Target, Fucolectin tachylectin-4 pentraxin-1 domain-containing protein from Oncorhynchus kisutch: MIKRNVALKGVATQSSLYGDGQANNVIDGNRESNYHKISCTHTEQETNPWWRVDRSSRSRVTAVTFTNRGDVVPERLDGAEICIGNSLENTGINNLRCVVIHHIPAGETYTFQCNEMEGQYVVVVIPGQNKILTLCEVEVYGLPAGNHL

Starting minibinder: DEEMRLVRHVFYAAHDLVVDDPELAREYRERSAEVLGSRLSPAEKFEEAYAFFRFVLGIARRTQPDLARAAEAVVADLIREFEEAQRRRQ

Co-folded model of the target and the binder:
């Protein structure tokens, strides 16, 4: 069975925009990790910055994959929480947490298992004050929701 | 415009050096707005962006030496890209 990155056809939004770091830069299948090549998202410095992809349909998310910024400041992503669900309450942050990213080294790509959690939304949030969210690719792997074999 | 993209990204590299310093972050916002909104040519804007980067780099070398070295490498690449973009205009 071909695994599909279901984020590719989604619509991304984020809490704020800094520079050329638009939310949709990270769901185009390009893992380029140099922020200056315009393949990464970037928020302003703020409290609890977030990024979210809306896939328009629900899926059972088996895995999520993140490529961290590679040129500088990889530590900005440390402590990010990944939430999956169908709610936009509190911008989607109140959905169930799949994982906490403790650290991804600069420019590296890590995959986390999400145990078929069901969701239309995948949300990344960095809790705390004076945070900046940067990511360079987000991939979401899942199965259609509601199916039984 | 590739040249203008490179100008902006020199400023973005400078921002990474000052984001935790409110006074320098204010200087960043004021200087970047002034240069980007000016009637200067892209080459002149690049020179002004690089001058501001060197100013904040001097401070960062004392306070954040590892970050300063990484930022220098980033800007060195931006300079090479800018020179290439200039040659393509020829």
């Amino acid at each position: 069975m071909i695994k599909r990155n279901v984020a590719l056809k989604g619509v991304a939004t984020q809490s704020s925009l800094y520079g050329d770091g638009q939310a949709n830069n990270v769901i185009d299948g390009n893992r380029e990790s140099n922020y200056h090549k315009i393949s990464c998202t970037h928020t302003e410095q703020e409290t609890n910055p977030w990024w979210r992809v809306d896939r328009s349909s629900r899926s059972r998310v088996t895995a999520v994959t993140f490529t961290n910024r590679g040129d500088v400041v990889p530590e900005r992503l440390d402590g990010a929480e990944i939430c999956i669900g169908n709610s936009l309450e509190n911008t989607g942050i109140n959905n169930l947490r799949c994982v906490v990213i403790h650290h991804i080294p600069a420019g590296e790509t890590y995959t986390f298992q999400c145990n078929e959690m069901e969701g239309q939304y995948v949300v990344v949030v960095i809790p705390g004050q004076n945070k900046i969210l940067t990511l360079c690719e987000v991939e979401v792997y899942g199965l259609p929701a509601g199916n039984h074999l | 415009d590739e040249e203008m993209r490179l100008v902006r990204h020199v400023f973005y590299a400078a921002h990474d050096l000052v984001v935790d310093d409110p006074e320098l972050a204010r200087e960043y916002r004021e200087r970047s707005a002034e240069v980007l909104g000016s009637r200067l040519s892209p080459a002149e804007k690049f020179e002004e962006a690089y001058a501001f980067f060197r100013f904040v780099l001097g401070i960062a070398r004392r306070t954040q030496p590892d970050l300063a070295r990484a930022a220098e490498a980033v800007v060195a690449d931006l300079i090479r890209e800018f020179e290439e973009a200039q040659r393509r205009r020829q």

All structures and binding outcomes here are computed predictions, with no experimental measurements behind them.

## Mutant 1

Compare His9→Ser + Ala25→Met + Phe52→Tyr with its parent, the starting design: which is predicted to bind more tightly?

Result: The mutant, by far, and it becomes the parent. In helix 1, His9 hydrogen-bonds to target Asp20 and His36 and rests against Tyr35 and His36; the smaller serine keeps only the His36 contacts. Binder Tyr12 now touches and hydrogen-bonds to target Asp20, binder Val19 reaches Ile132, and binder His15 loses its hydrogen bond to Tyr18. Positions 25 and 52 make no lasting target contact, but no single mutation can be given the credit.

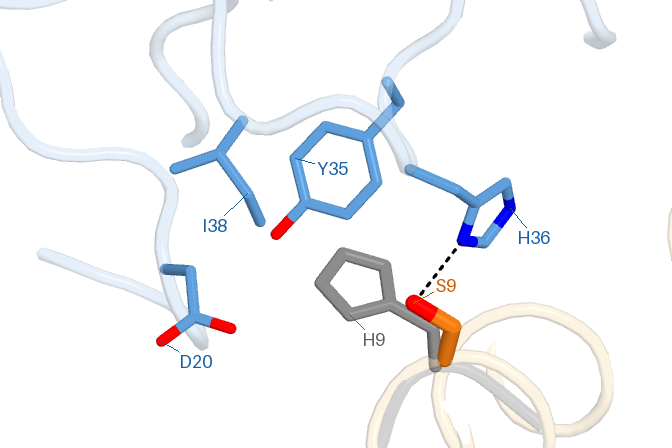
His9→Ser beside target Asp20, Tyr35 and His36, with the old side chain gray, the new one orange and target residues blue. Here and below, any dashes link polar atoms that lie close in one sampled model; a bond that most other predictions lack is treated as absent in the text.

## Mutant 2

What is the predicted effect of Arg5→Tyr + Arg8→Gln + His15→Tyr on binding?

Result: Negative, and strongly so. In the parent's helix 1, Arg5 hydrogen-bonds to the backbone of target His36 and lies against Ile38, Arg8 forms a salt bridge with target Asp20, and His15 leans on Tyr18. The mutant cannot be placed reliably on the target. Neutral glutamine cannot keep the salt bridge, which may contribute.

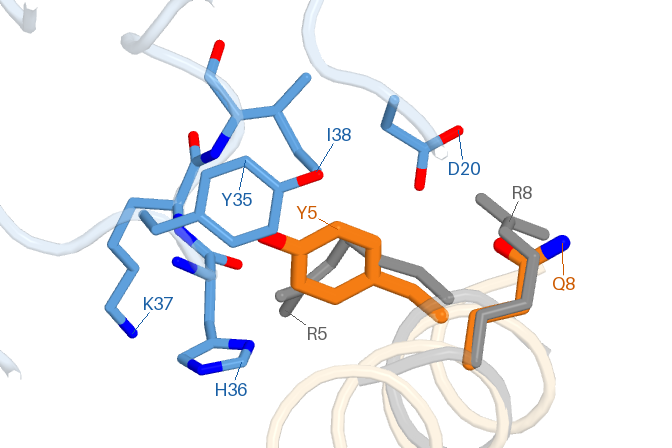
Arg5→Tyr + Arg8→Gln laid onto the parent's pose, near target Asp20, His36 and Ile38.

## Mutant 3

Should His15→Glu + Asp16→Glu + Tyr28→Phe be considered a downgrade from the parent?

Result: Yes, a large predicted downgrade, with an uncertain binding position. The parent's Asp16 pairs with target Arg69 and Arg76, while its His15 touches target Tyr18 and its Tyr28 hydrogen-bonds to that residue. Phenylalanine lacks the hydroxyl for this bond. Glutamate at 16 keeps the charge but may reach too far for the arginine pair.

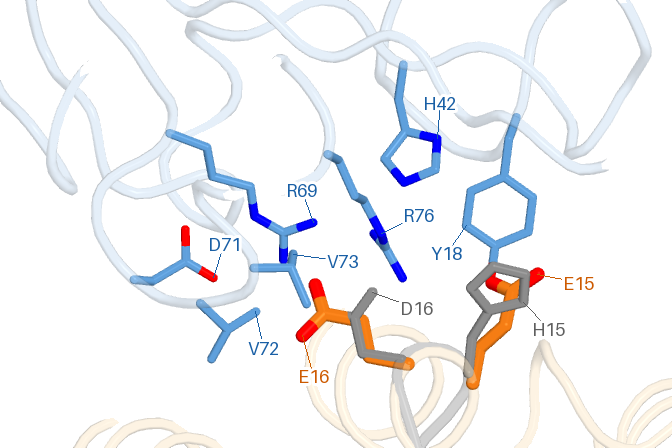
Asp16→Glu + His15→Glu laid onto the parent's pose, near target Tyr18, Arg69 and Arg76.

## Mutant 4

If Arg5→Asn + Arg8→Met + His15→Phe were made, would it be expected to lose grip on the target?

Result: Yes, its modelled grip loosens sharply, and no dependable complex emerges. Methionine cannot replace Arg8's charge opposite target Asp20, and asparagine may be too short to follow Arg5 to the His36 backbone. Phenylalanine could in principle still lie against target Tyr18, but its own effect is not isolated.

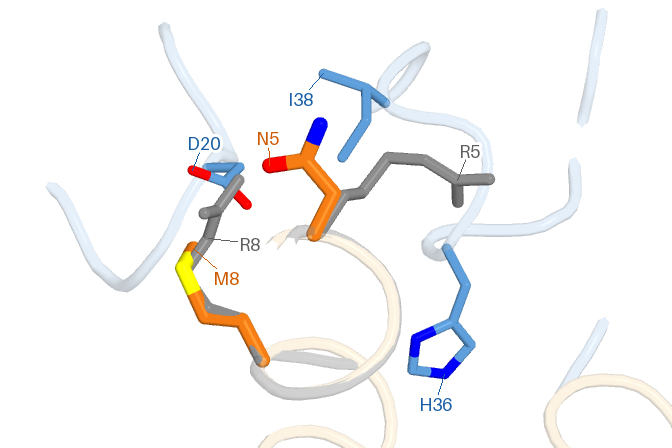
Arg5→Asn + Arg8→Met overlaid on the parent's pose, near target Asp20, His36 and Ile38.

## Mutant 5

Which is predicted to bind more tightly, Tyr12→Trp + Ala70→Val + Glu81→Asp or the parent?

Result: The parent, by a wide margin. Its Tyr12 nestles against target Tyr18, Gly19, Asp20 and Tyr35, hydrogen-bonding to Asp20. Tryptophan is bulkier and has no hydroxyl, so it may fit these loops poorly. In helix 4, valine adds bulk near target Asp71 and Val72, and aspartate shortens the side chain that pairs with Lys37. These are inferences, since the mutant's placement is unresolved.

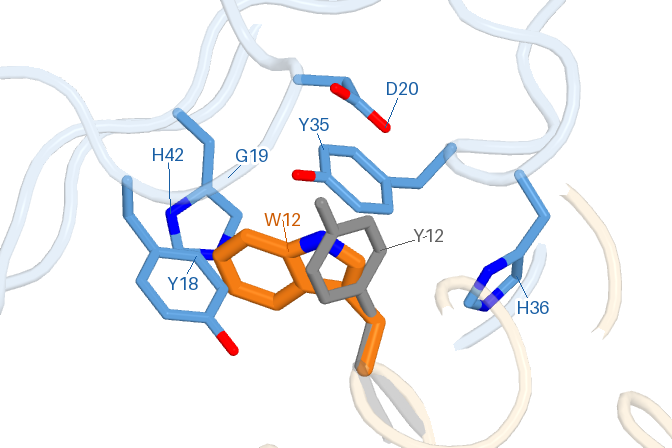
Tyr12→Trp overlaid on the parent's pose, among target Tyr18, Gly19, Asp20 and Tyr35.

## Mutant 6

What is the computed effect of Ala13→Asn + Asp16→Asn + Leu67→Val on binding?

Result: Strongly negative, with no trustworthy docking. Asparagine at 16 keeps aspartate's size but drops the charge facing target Arg69 and Arg76, a likely cost. Valine may also fall short of Leu67's contact with target Val72, and position 13 grows where alanine only grazes target His36.

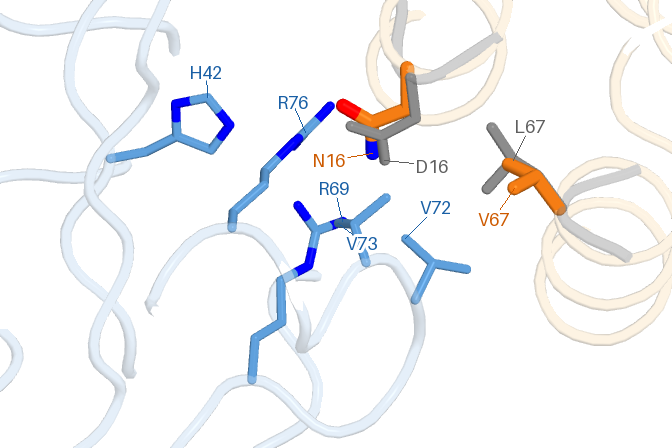
Asp16→Asn + Leu67→Val laid onto the parent's pose, near target Arg69, Val72 and Arg76.

## Mutant 7

Does Arg5→Ala + Tyr28→Asn + Ala70→Met count as a step down from the parent?

Result: Yes, a big one in the prediction, which finds no convincing bound arrangement. Alanine removes the Arg5 side chain that reaches target His36 and Ile38, and asparagine probably cannot span Tyr28's distance from helix 2 to target Tyr18. Whatever methionine might offer near target Val72 does not rescue the combination.

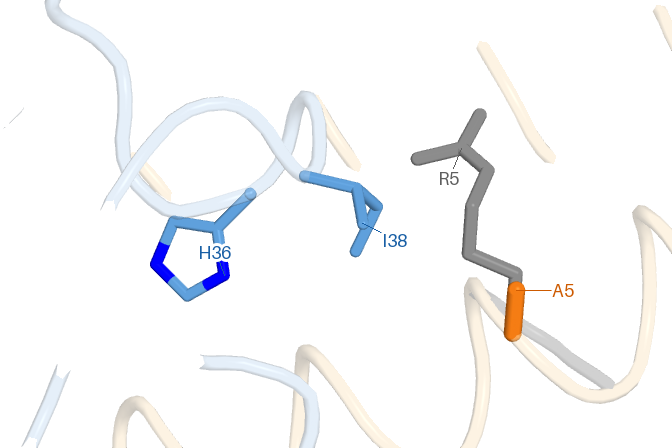
Arg5→Ala overlaid on the parent's pose, beside target His36 and Ile38.

## Mutant 8

Would Ser9→Gln + Val74→Ile + Leu78→Ile loosen the binder's hold?

Result: Yes, the predicted hold is far weaker. Gln9 touches and hydrogen-bonds to target His36 as serine does. In helix 4, Ile74 keeps valine's contact with His36 and adds target Asp71, while position 78 still just brushes His36. Crowding around that histidine is conceivable, but the contacts do not explain the loss.

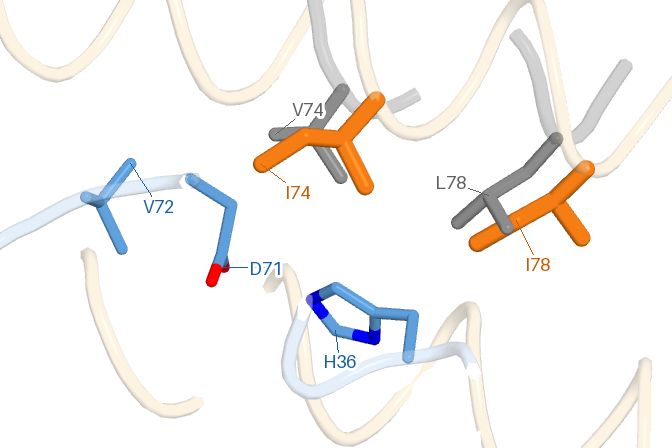
Val74→Ile + Leu78→Ile beside target His36, Asp71 and Val72.

## Mutant 9

Set Asp1→Gln + Lys45→Gln + Arg61→Ala against the parent: which is the tighter predicted binder?

Result: The parent, by far; the mutant has no well-defined place on the target. None of these binder residues, at the N-terminus and in helix 3, steadily touches the target in the parent, so contacts offer no explanation. Each mutation removes a charge, which might affect the fold or longer-range electrostatics.

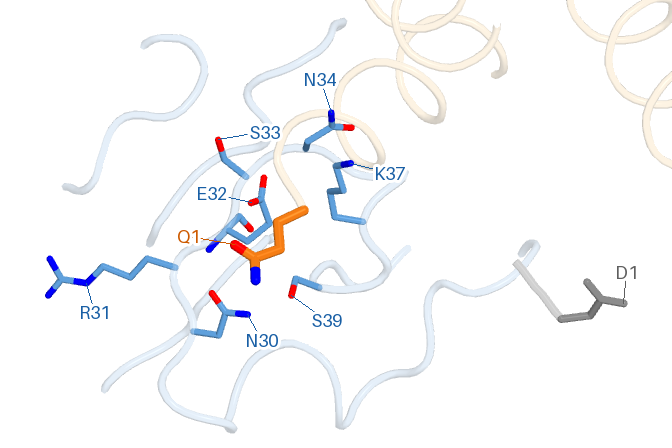
Asp1→Gln laid onto the parent's pose, with target Arg31, Glu32 and Lys37 among the residues drawn.

## Mutant 10

How does Asp16→Gln + Tyr28→Glu + Glu81→Leu affect modelled binding?

Result: Negatively, and by a lot, leaving the bound geometry in doubt. Glutamine and leucine cannot sustain the parent's salt bridges from Asp16 to target Arg69 and Arg76 and from Glu81 to target Lys37. The tyrosine that hydrogen-bonds to target Tyr18 goes too. Any of these losses could matter.

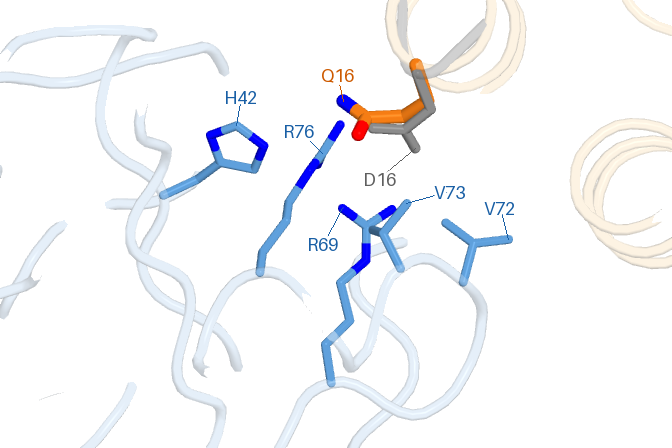
Asp16→Gln overlaid on the parent's pose, near target Arg69, Val72 and Arg76.

## Mutant 11

Should we regard Ser9→His + Asp20→Val + Glu81→Gln as a downgrade?

Result: No, it is predicted to be essentially a lateral move, and the parent stays. His9 keeps target His36 and regains Tyr35 and Asp20, while binder Tyr12 loses its hydrogen bond to that aspartate, suggesting that the two compete for it. The binder's own Asp20 no longer supplies a hydrogen bond to target Gln45, and the salt bridge to target Lys37 disappears. Both look dispensable, unless histidine offsets their loss.

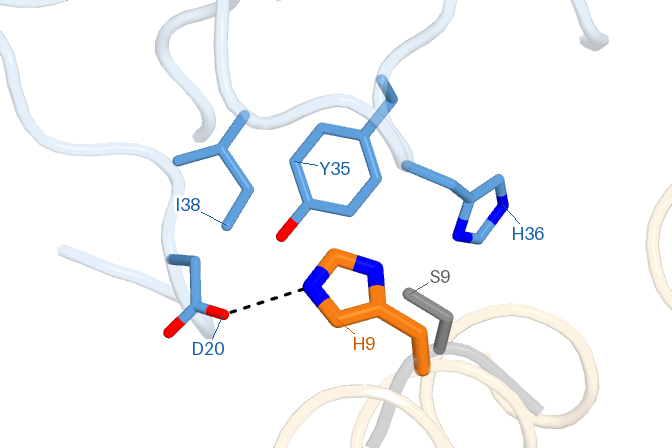
Ser9→His beside target Asp20, Tyr35 and His36.

## Mutant 12

If Glu47→Arg + Phe55→Arg + Ile79→Val were made, would it lose grip?

Result: No, its predicted grip tightens, and it becomes the parent. Positions 47 and 55 in helix 3, like position 79, have no lasting target contact before or after, so direct contacts do not account for the gain. The binder's net charge shifts in the positive direction and it sheds hydrophobic bulk, either of which might act indirectly.

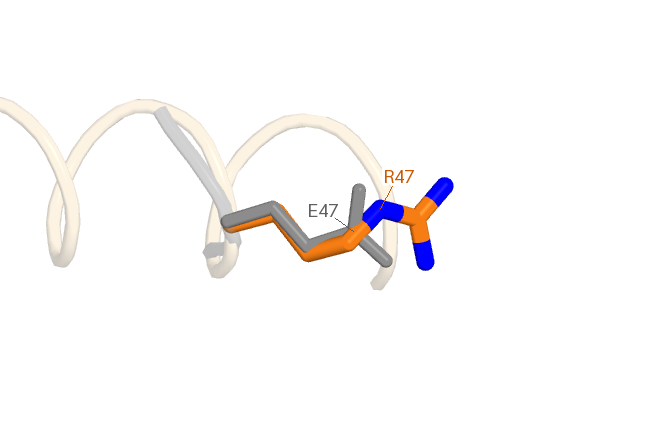
Glu47→Arg, with no target residue close enough to draw.

## Mutant 13

Compare Ser9→His + Glu23→Ala + Tyr50→Glu with the parent: which is expected to bind more tightly?

Result: Neither; they look equivalent in the prediction, so the parent is kept. His9 again adds target Asp20 and Tyr35 to serine's His36 contact, and binder Tyr12 again gives up a hydrogen bond to that aspartate. Positions 23 and 50 stay off the interface. The repeated trade suggests that serine and histidine both suit position 9.

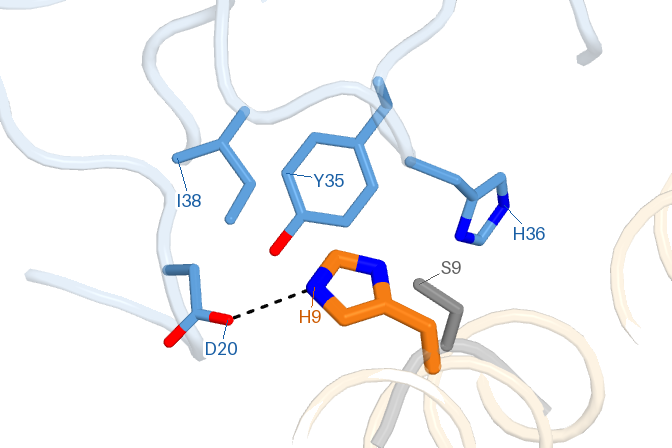
Ser9→His with target Asp20, Tyr35, His36 and Ile38.

## Mutant 14

What is the predicted effect of Tyr12→Ile + Ala70→Glu + Leu78→Ala?

Result: Heavily negative, and the binder settles in a different pose. Tyr12's contacts with target Tyr18, Gly19, Asp20 and Tyr35 give way to Ile12 lying against target Leu8 and Lys9. Positions 70 and 78 lose their faint contacts. Removing the ring and hydroxyl plausibly frees the binder from its site, though glutamate near target Asp71 could also repel.

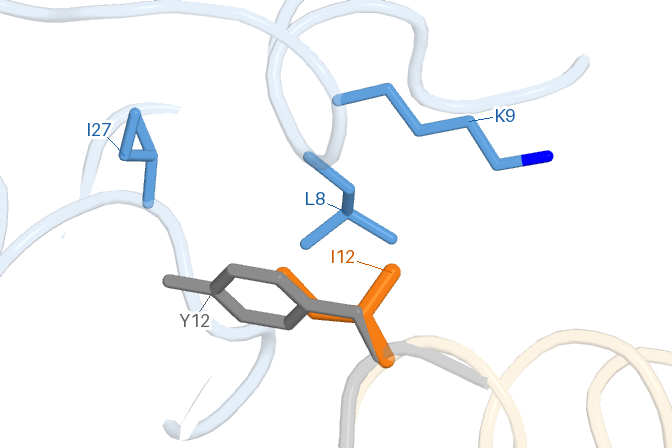
Tyr12→Ile with the parent laid onto the mutant's pose, near target Leu8, Lys9 and Ile27.

## Mutant 15

Is Asp16→Met + Leu67→His + Ala71→Glu a downgrade from the parent?

Result: Yes, a severe predicted downgrade, without a reliable binding mode. All three parent residues touch target Val72, Ala71 only lightly. Methionine forfeits the salt bridges to target Arg69 and Arg76, while histidine and glutamate bring polar groups toward a valine that probably prefers nonpolar neighbors.

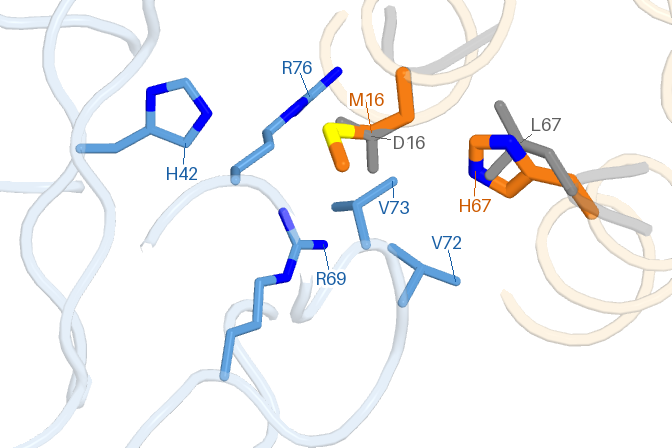
Asp16→Met + Leu67→His near target Arg69, Val72 and Arg76.

## Mutant 16

Would Arg5→Ser + Arg8→Ile + Ala13→Val cost the binder some grip?

Result: Yes, its computed grip weakens greatly, and where it sits is unclear. Serine likely lacks Arg5's reach to target His36 and Ile38, and isoleucine has no charge to replace Arg8 opposite target Asp20. Valine at 13 may crowd target His36, and it favors helices less than alanine does.

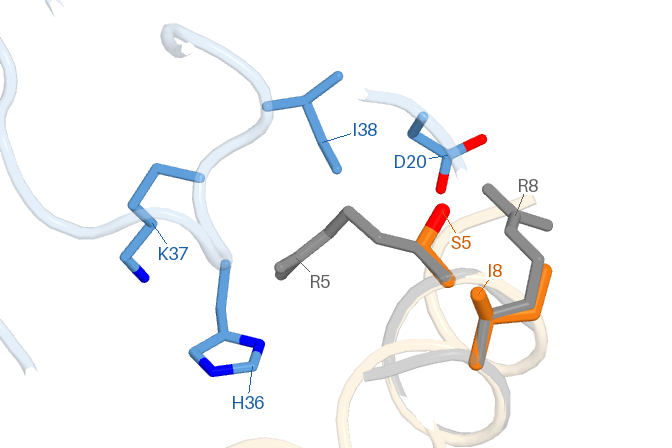
Arg5→Ser + Arg8→Ile laid onto the parent's pose, near target Asp20, His36 and Ile38.

## Mutant 17

Between Arg8→Tyr + Ser9→Val + Ala13→Val and the parent, which binds more tightly in the prediction?

Result: The parent does, by a large margin, and the mutant yields no credible complex. Tyrosine cannot reproduce Arg8's salt bridge to target Asp20, and valine lacks the hydroxyl with which Ser9 bonds to target His36. Binder Arg5 remains, so keeping it is apparently not enough.

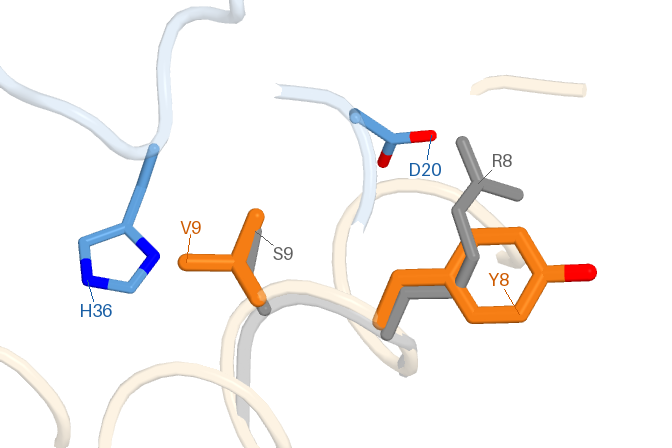
Arg8→Tyr + Ser9→Val overlaid on the parent's pose, beside target Asp20 and His36.

## Mutant 18

What is the modelled effect of Asp20→Thr + Ala71→Arg + Val74→Ala on binding?

Result: Negative, and markedly so, with no settled placement. The parent's Asp20 hydrogen-bonds to target Gln45, but mutant 11 tolerates losing that bond. Suspicion therefore falls more on helix 4, where arginine may crowd target Val72 and alanine shrinks the side chain supporting target His36.

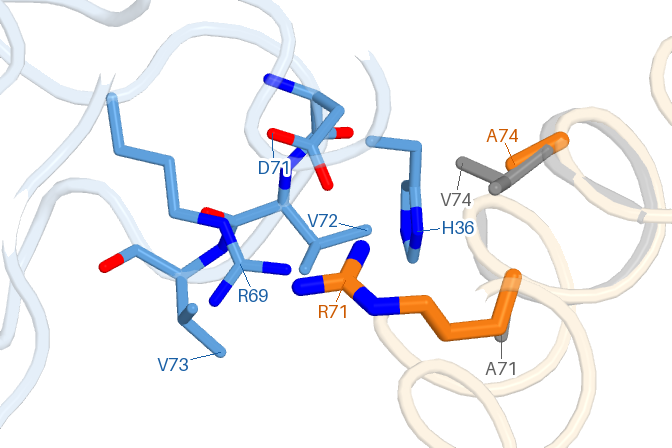
Val74→Ala + Ala71→Arg laid onto the parent's pose, near target His36, Asp71 and Val72.

## What the target wants

The best design is mutant 12, which carries His9→Ser + Ala25→Met + Glu47→Arg + Phe52→Tyr + Phe55→Arg + Ile79→Val. It is predicted to bind far better than the start, with a confidently modelled interface.

Final sequence: DEEMRLVRSVFYAAHDLVVDDPELMREYRERSAEVLGSRLSPAEKFREAYAYFRRVLGIARRTQPDLARAAEAVVADLVREFEEAQRRRQ

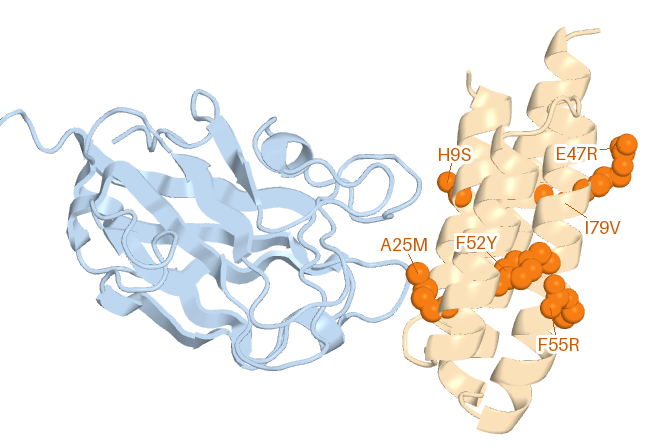
The whole final complex, with the target pale blue, the binder pale orange and side chains that differ from the start as orange spheres.

The predictions favor a binder that lays helix 1 across the target's loops. Binder Arg5 provides a long hydrogen-bond donor for the His36 backbone, and Arg8 a positive charge for target Asp20. Position 9 accepts serine or histidine against target His36. Binder Tyr12 supplies a ring and hydroxyl for the patch formed by Tyr18, Gly19, Asp20 and Tyr35, and binder Asp16 a short acid for Arg69 and Arg76.

Around these, binder His15 and Tyr28 meet target Tyr18, and binder Arg29 pairs with Glu44. The binder's nonpolar Val19, Leu67 and Val74 rest on target Ile132, Val72 and His36 respectively. Binder Asp20 and Glu81 appear more negotiable.

The predictions disfavor combinations that remove Arg5 or Arg8, replace Tyr12, Asp16 or Tyr28 even conservatively, or enlarge the binder's alanines at 13, 70 and 71. Because the mutations come in groups, each of these preferences is an inference. Positions away from the interface also deserve attention, since changing them can move predicted binding in either direction.